Engineer: How does the starting design, a 79-residue minibinder, sit on this bacterial RNase H type-1 domain-containing protein?

Target: MPNLMLFTDGSVDTKTRVGFGAYLAVENIDSPLSDLLATVKVKPFENTSSTRLELQTLLWAINEVLLANTEQTQRVIIYSDSQNIVGLPARRAGLEQRDYCANSGKRLNNADLYQQFYGMMDRCTCTLIKLDGHKPAREKDTLDKVYALVDKTSRAALRHFNHPRMDYEFR

Binder: GYRVTVEPVPLSEFPAAGPYVPFRVEVRRLADDRVVHRAYIHPALFDFDRPDSTLDIPFRDDGRPVRLRLRPPKDADAR

Computed backbone of the complex, before any changes:
């Protein structure tokens, strides 16, 4: 079965707590970058944070791609520059042992999303790969360039959302 | 002539405006201040920070085809 490549990223305004998640899902990255860019999807999330948005975006993206392939088992390769995401499989035993609570006994802020993430991992043949989101453009290979499309789109969506109204006149 | 307004889309309108659209474009006819066109912009199609970025806005004004081209501000004062 062909692997589905899933790229996710997000951008949040910490003052307003509004952010935009973005994803690109493709079976190969040989298409022109302009064609791939046009297929990047975005979604707003309210009352969120950087860590929470990364999880919300990934869960949203996975649910969308699984719904699109309801009759097939799909292997998904998830690309993210977030260590918080890529490191979650290793944290599972500890989080489950403590019932998603801190040492104080208080439930972790993102416990609901951690539980959803682990449930998704149980239903999905998924591999997570960390990318370096800080490479200079001249050092980026094709995979990095595709990831940059998603990063650019999430930042552009937030920037456009926060941009003041502008008027242009034409004669 | 025309005035083109580019403005953020309220969060409540995102599902109705499409999954990709933080920005709305409205075209008003200067002669009577009527809206003659509305469109929503995919974030990747226009970049205010790139001087070579353009966005074409095709529409019809009472059946007559019109195409307007937006460009970002050319100098640092617009940033």
């Amino acid at each position: 079965m062909p692997n589905l490549m899933l790229f996710t990223d997000g951008s949040v305004d910490t003052k307003t707590r509004v952010g935009f998640g973005a994803y690109l899902a493709v079976e190969n990255i040989d298409s022109p970058l302009s064609d791939l860019l046009a297929t990047v999807k975005v979604k707003p999330f309210e009352n969120t944070s950087s860590t929470r948005l990364e999880l919300q975006t990934l869960l949203w993206a996975i649910n969308e791609v699984l719904l699109a392939n309801t009759e097939q088992t799909q292997r998904v390769i998830i690309y993210s520059d977030s260590q918080n995401i890529v490191g979650l499989p290793a944290r599972r035993a500890g989080l489950e042992q403590r019932d998603y609570c801190a040492n104080s006994g208080k439930r972790l802020n993102n416990a609901d999303l951690y539980q959803q993430f682990y449930g998704m991992m149980d239903r999905c043949t998924c591999t997570l790969i960390k990318l370096d989101g800080h490479k200079p453009a001249r050092e980026k290979d094709t995979l990095d360039k595709v990831y940059a499309l998603v990063d650019k789109t999430s930042r552009a969506a937030l920037r456009h959302f926060n941009h003041p109204r502008m008027d242009y006149e034409f004669r | 002539g025309y005035r083109v307004t580019v403005e953020p889309v309220p969060l409540s309108e995102f599902p109705a405006a499409g999954p990709y659209v933080p920005f709305r474009v409205e075209v008003r006819r200067l002669a009577d201040d009527r809206v003659v066109h509305r469109a929503y912009i995919h974030p990747a199609l226009f970049d205010f920070d790139r001087p070579d970025s353009t966005l074409d806005i095709p529409f019809r004004d009472d059946g007559r085809p019109v195409r307007l081209r937006l460009r970002p501000p050319k100098d640092a004062d617009a940033r």

Analyst: Its first strand pairs with target Met166, Tyr168 and Phe170 through backbone hydrogen bonds. Its loops cover target Phe20, Pro44 and the helix around His160, with salt bridges to Arg159. All structures and outcomes here are computed predictions, not laboratory measurements.

Engineer: Each step changes the baseline, the best binder so far. What does p.Glu7Lys/p.Leu30Tyr/p.Leu70Phe do?

Analyst: It is predicted to be severely damaging, and no reliable pose emerges. Binder Glu7 lay against target Arg165, which might repel lysine, while Leu70 rested on target Tyr168 and Phe170, where a ring may not fit.

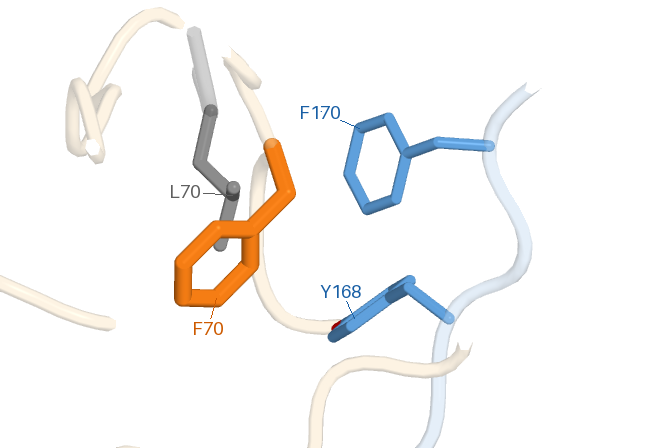
Binder p.Leu70Phe beside target Tyr168 and Phe170, with the old side chain gray, the new one orange and target residues blue. Throughout, dashed lines are the polar contacts of just the one model drawn; the text goes by what most predictions agree on, which may be fewer bonds.

Engineer: And p.Glu7Arg/p.Phe14Ser/p.Phe48Tyr?

Analyst: That scores below the baseline. Arg7 forms a salt bridge with target Asp167, but the small, polar Ser14 only grazes target Pro44. Tyr48 hydrogen-bonds to target His160 while leaving His163 and Met166. Lost nonpolar packing may outweigh the new polar bonds.

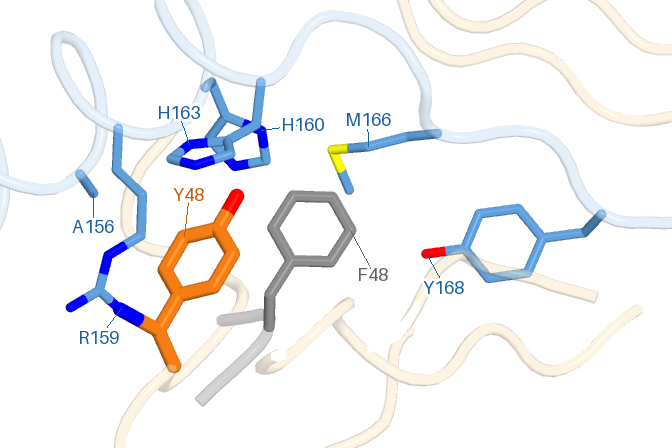
Binder p.Phe48Tyr with target Arg159, His160, His163 and Met166.

Engineer: What about p.Arg3Leu/p.Leu11Tyr/p.Pro22Thr?

Analyst: The set is expected to reduce affinity. Uncharged Leu3 gives up the salt bridge to target Glu169, and the bulkier Tyr11 loses target Val18. Either could matter, whereas Thr22 keeps proline's contacts.

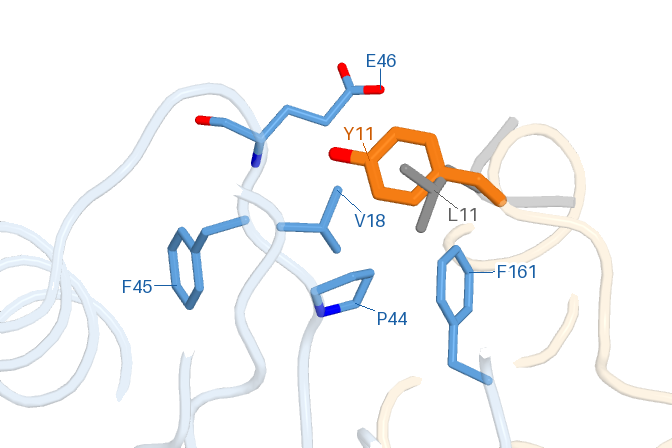
Binder p.Leu11Tyr among target Val18, Pro44, Glu46 and Phe161.

Engineer: How does p.Val4Ala/p.Val9Ala/p.Phe48Pro/p.Pro58Leu fare?

Analyst: It is predicted to be advantageous and becomes the baseline. Ala4 keeps its backbone bond to target Tyr168 but stops touching Phe170. Pro48 retains target His163 and Met166, perhaps stiffening its loop. Positions 9 and 58 contribute little contact, while binder Val6 gains target Met166 and Arg71 bonds to Tyr168. No substitution can be credited alone.

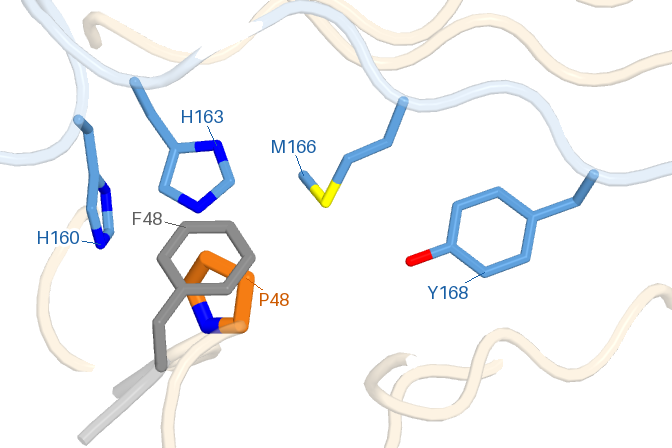
Binder p.Phe48Pro near target His160, His163 and Met166.

Engineer: What comes of p.Tyr20His/p.Leu68Phe/p.Leu70Tyr/p.Arg71His?

Analyst: Predicted affinity falls, and the pose shifts. Binder loop residue 20 loses its packing on target Phe20 and Pro44 and its backbone bond to Val42. Positions 68, 70 and 71 all let go of the target's Tyr168–Phe170 stretch, suggesting that rings there fit poorly.

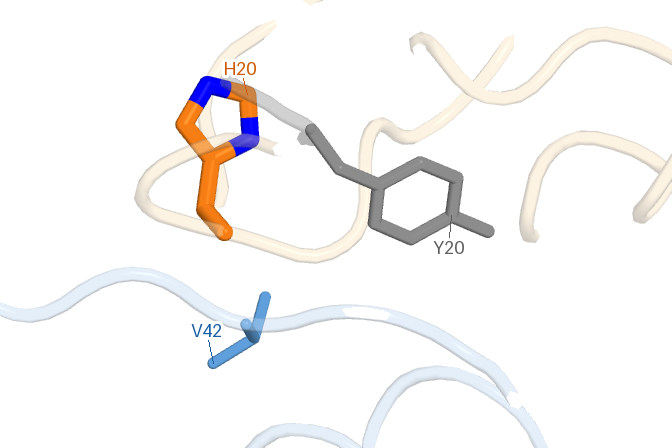
Binder p.Tyr20His near target Val42, with the old binder overlaid on the new pose.

Engineer: And p.Ala4Leu/p.Phe23Tyr?

Analyst: The pair scores below the baseline. Leu4 adds packing on target Tyr168 and Phe170, but Tyr23, in the second strand, largely loses phenylalanine's hold on target His160, His163 and Met166. Its hydroxyl may be awkward to bury there.

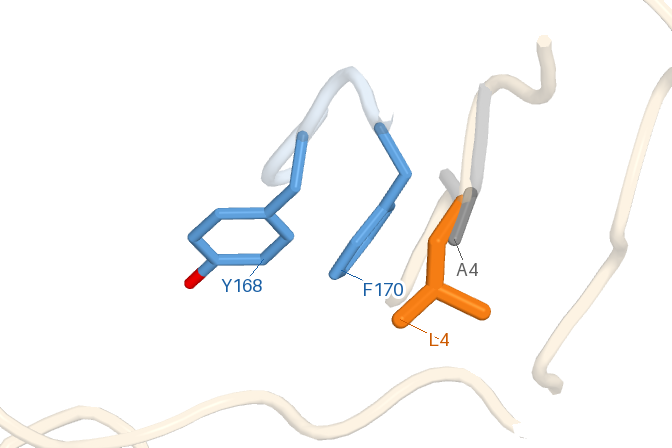
Binder p.Ala4Leu beside target Tyr168 and Phe170, with the old binder overlaid on the new pose.

Engineer: What does p.Leu11Met/p.Tyr20His/p.Arg71Leu give?

Analyst: A steep drop in expected affinity, with no trustworthy pose to inspect. Binder Leu11 sat against target Pro44, Glu46 and Phe161, where flexible methionine might settle less well. The contacts of Tyr20 and Arg71 are also at stake, so the cause is unclear.

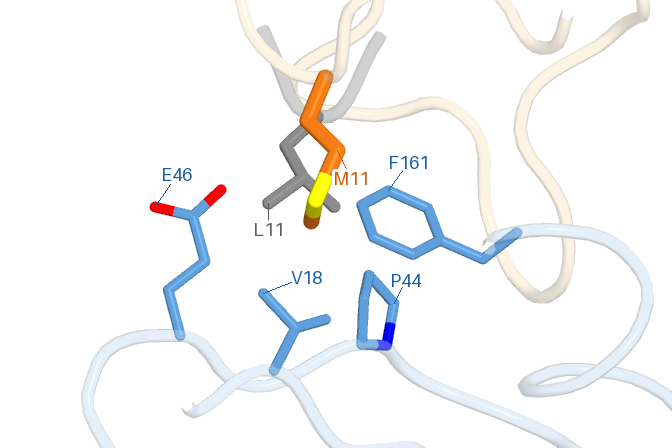
Binder p.Leu11Met with target Val18, Pro44, Glu46 and Phe161.

Engineer: How about p.Pro22Glu/p.Phe46Leu/p.Leu68Tyr?

Analyst: This is predicted to be highly damaging, and the binder's placement becomes uncertain. Glu22 puts a charge where proline met target Ala157 and His160. Phe46 bonded to that histidine through its backbone, and Tyr68 replaces a leucine nestled against target Phe170. Any could contribute.

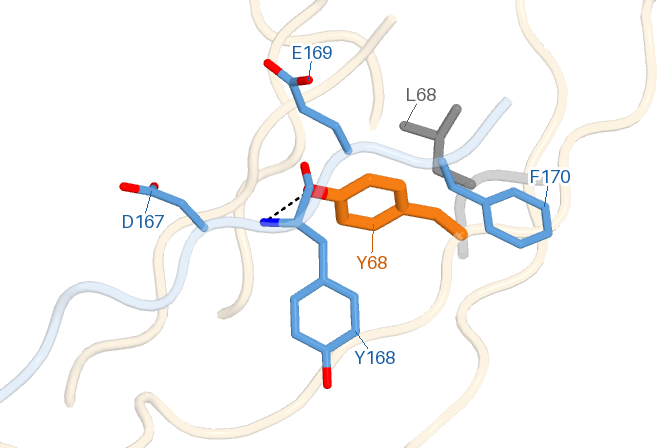
Binder p.Leu68Tyr beside target Asp167 through Phe170.

Engineer: What happens with p.Val6Tyr/p.Ala17Glu/p.His42Lys/p.Pro43Asp?

Analyst: It scores far below the baseline. Tyr6 keeps its strand pairing but trades target Tyr168 for His163, and Glu17 stays clear of the target. Lys42 loses the bond to target Val40, and Asp43 leaves target Ala156 and Ala157, a nonpolar patch probably ill suited to charge.

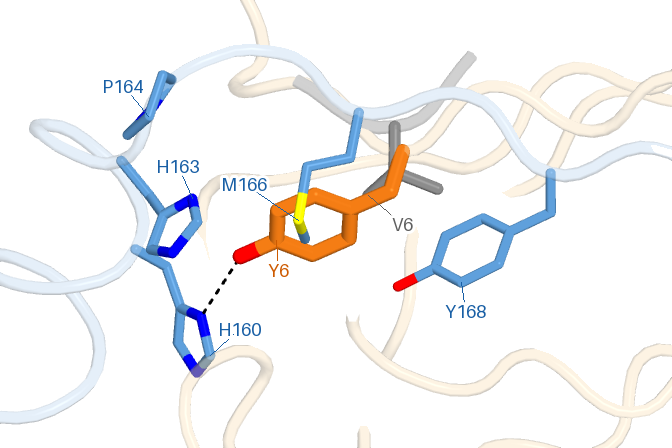
Binder p.Val6Tyr with target His163, Met166 and Tyr168.

Engineer: And p.Tyr20Gly/p.Val35Leu/p.Ile57Val?

Analyst: This is expected to enhance affinity and is carried forward. Gly20 surrenders tyrosine's contacts, and positions 35 and 57 have no lasting ones. Elsewhere, binder Tyr2 gains target Phe170 and Arg171, and Leu11 gains Val18. Glycine may let its loop settle differently, though the substituted residues' contacts don't explain the gain.

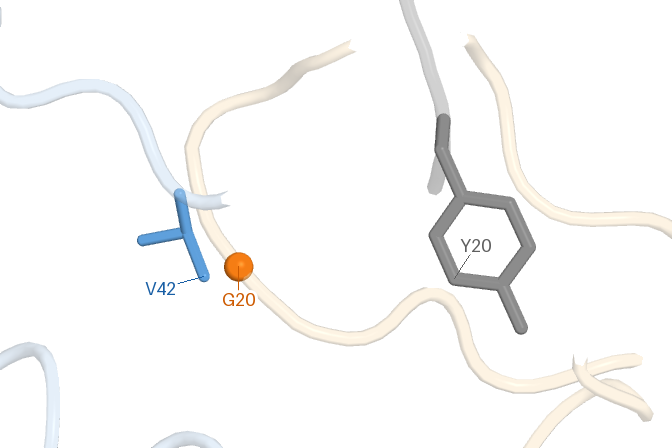
Binder p.Tyr20Gly near target Val42, with the old binder overlaid on the new pose.

Engineer: What is the effect of p.Tyr2Lys/p.Arg3Ile/p.Asp49Tyr?

Analyst: Predicted affinity falls sharply. Lys2 keeps its backbone pairing but loses target Arg171, which shares its charge. Ile3 and Tyr49 both pack against the target, yet forfeit salt bridges to its Glu169 and Arg159, respectively. Packing seems a poor replacement for those charge pairs.

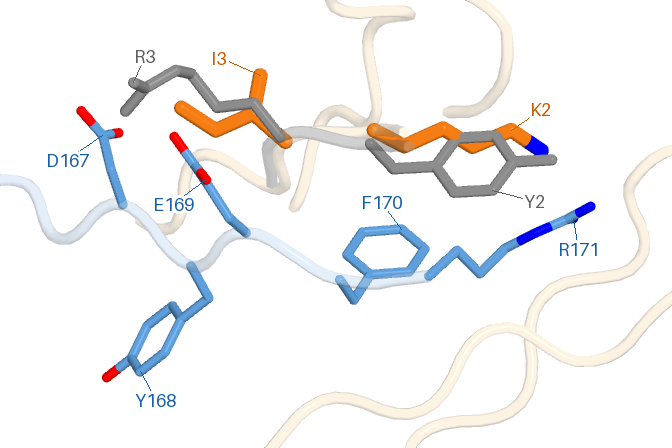
Binder p.Tyr2Lys/p.Arg3Ile along target Asp167 through Arg171.

Engineer: How does p.Ala17Val/p.Gly20Asn/p.Leu70Tyr compare?

Analyst: It scores well below the baseline and yields no dependable pose. Binder Ala17 and Gly20 only brushed target Val42, so larger residues might distort their loop. Tyr70 again puts a ring where leucine met target Tyr168.

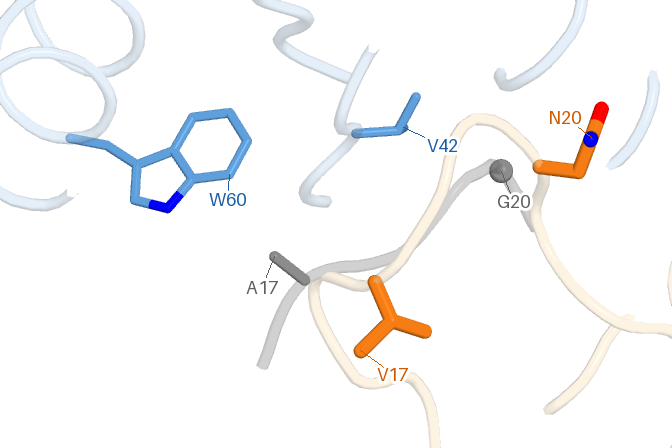
Binder p.Ala17Val/p.Gly20Asn near target Val42 and Trp60.

Engineer: And p.Glu7Leu/p.Asp47Tyr/p.Leu68Phe?

Analyst: These are expected to reduce affinity greatly. The binder shifts, and all three positions disengage: 7 from target Arg165, 47 from its hydrogen bond with His160, and 68 from Phe170. Removing two acids beside basic target residues may be part of the cost.

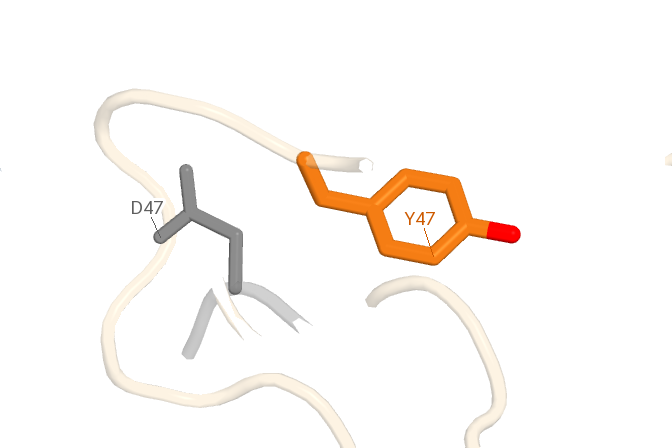
Binder p.Asp47Tyr, with the old binder overlaid on the new pose and no target residue near enough to draw.

Engineer: What about p.Pro19Val/p.Val21Phe/p.Asp49Thr?

Analyst: The predicted damage is large. Position 19 makes little contact either way. Valine at 21 fitted among target Phe20, Ala157, His160 and Phe161, whereas phenylalanine, perhaps too big, meets only Val42. Thr49 loses the salt bridge to target Arg159 and the hydrogen bond to His160.

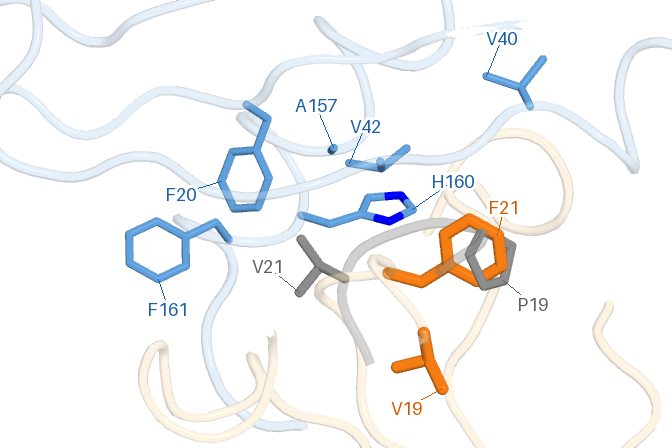
Binder p.Val21Phe/p.Pro19Val with target Phe20, Val42, Ala157, His160 and Phe161.

Engineer: What does p.Phe14Ile/p.Asp77Ala do?

Analyst: It scores above the baseline and replaces it. In its loop, Ile14 keeps target Phe20 and Pro44 and adds Phe161, so a branched nonpolar side chain may fit this patch better. Position 77 makes no stable contact, but an indirect contribution remains possible.

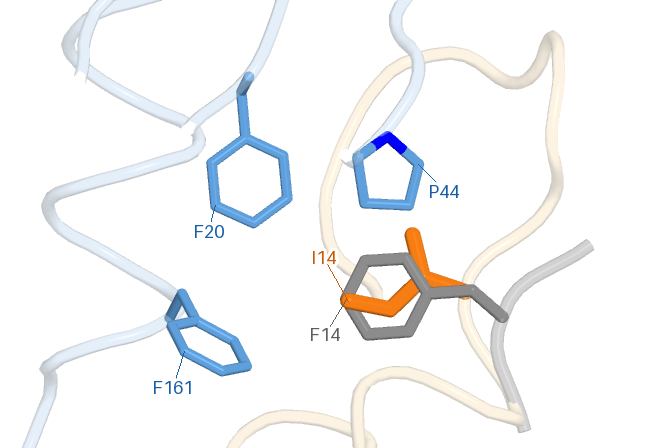
Binder p.Phe14Ile against target Phe20, Pro44 and Phe161.

Engineer: And p.Gly20Asp/p.Phe23Ala/p.Pro48Leu?

Analyst: Expected affinity drops markedly, and the pose moves. Asp20 gains a backbone bond to target Val42 and Leu48 adds His160, but Ala23 loses target His163 and Met166. Removing that ring may leave a gap, and binder Ile14 also slips off target Phe20.

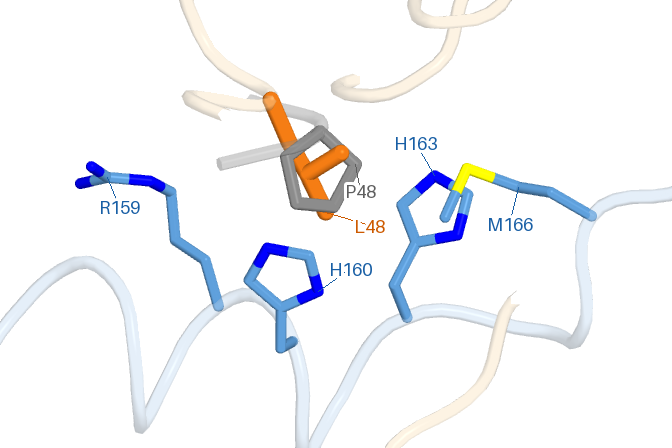
Binder p.Pro48Leu near target Arg159, His160, His163 and Met166, with the old binder overlaid on the new pose.

Engineer: Which design is best overall?

Analyst: The one carrying p.Val4Ala/p.Val9Ala/p.Phe14Ile/p.Tyr20Gly/p.Val35Leu/p.Phe48Pro/p.Ile57Val/p.Pro58Leu/p.Asp77Ala. It scores far above the start, with a confidently modelled interface.

Final binder: GYRATVEPAPLSEIPAAGPGVPFRVEVRRLADDRLVHRAYIHPALFDPDRPDSTLDVLFRDDGRPVRLRLRPPKDAAAR

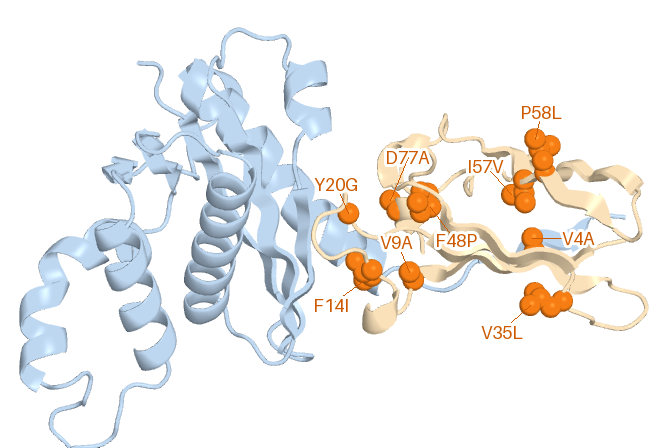
The final complex, with the target pale blue, the binder pale orange and side chains differing from the start as orange spheres.

Engineer: So what does this target want from a binder?

Analyst: The predictions favor backbone pairing of binder positions 2, 4 and 6 with target Phe170, Tyr168 and Met166, flanked by leucines at 68 and 70. They favor branched nonpolar residues at 11, 14 and 21 around target Phe161, Phe23 and Pro48 against target His163 and Met166, and aspartates at 47 and 49 facing target His160 and Arg159. Small residues appear to suit 4 and 20.

Substitutions always came in groups, so individual rules are inferences. Still, the predictions argue against rings at binder positions 21, 68 and 70, polar replacements at 14 and 20, and removing Glu7, Phe23 or the charges at 3 and 49.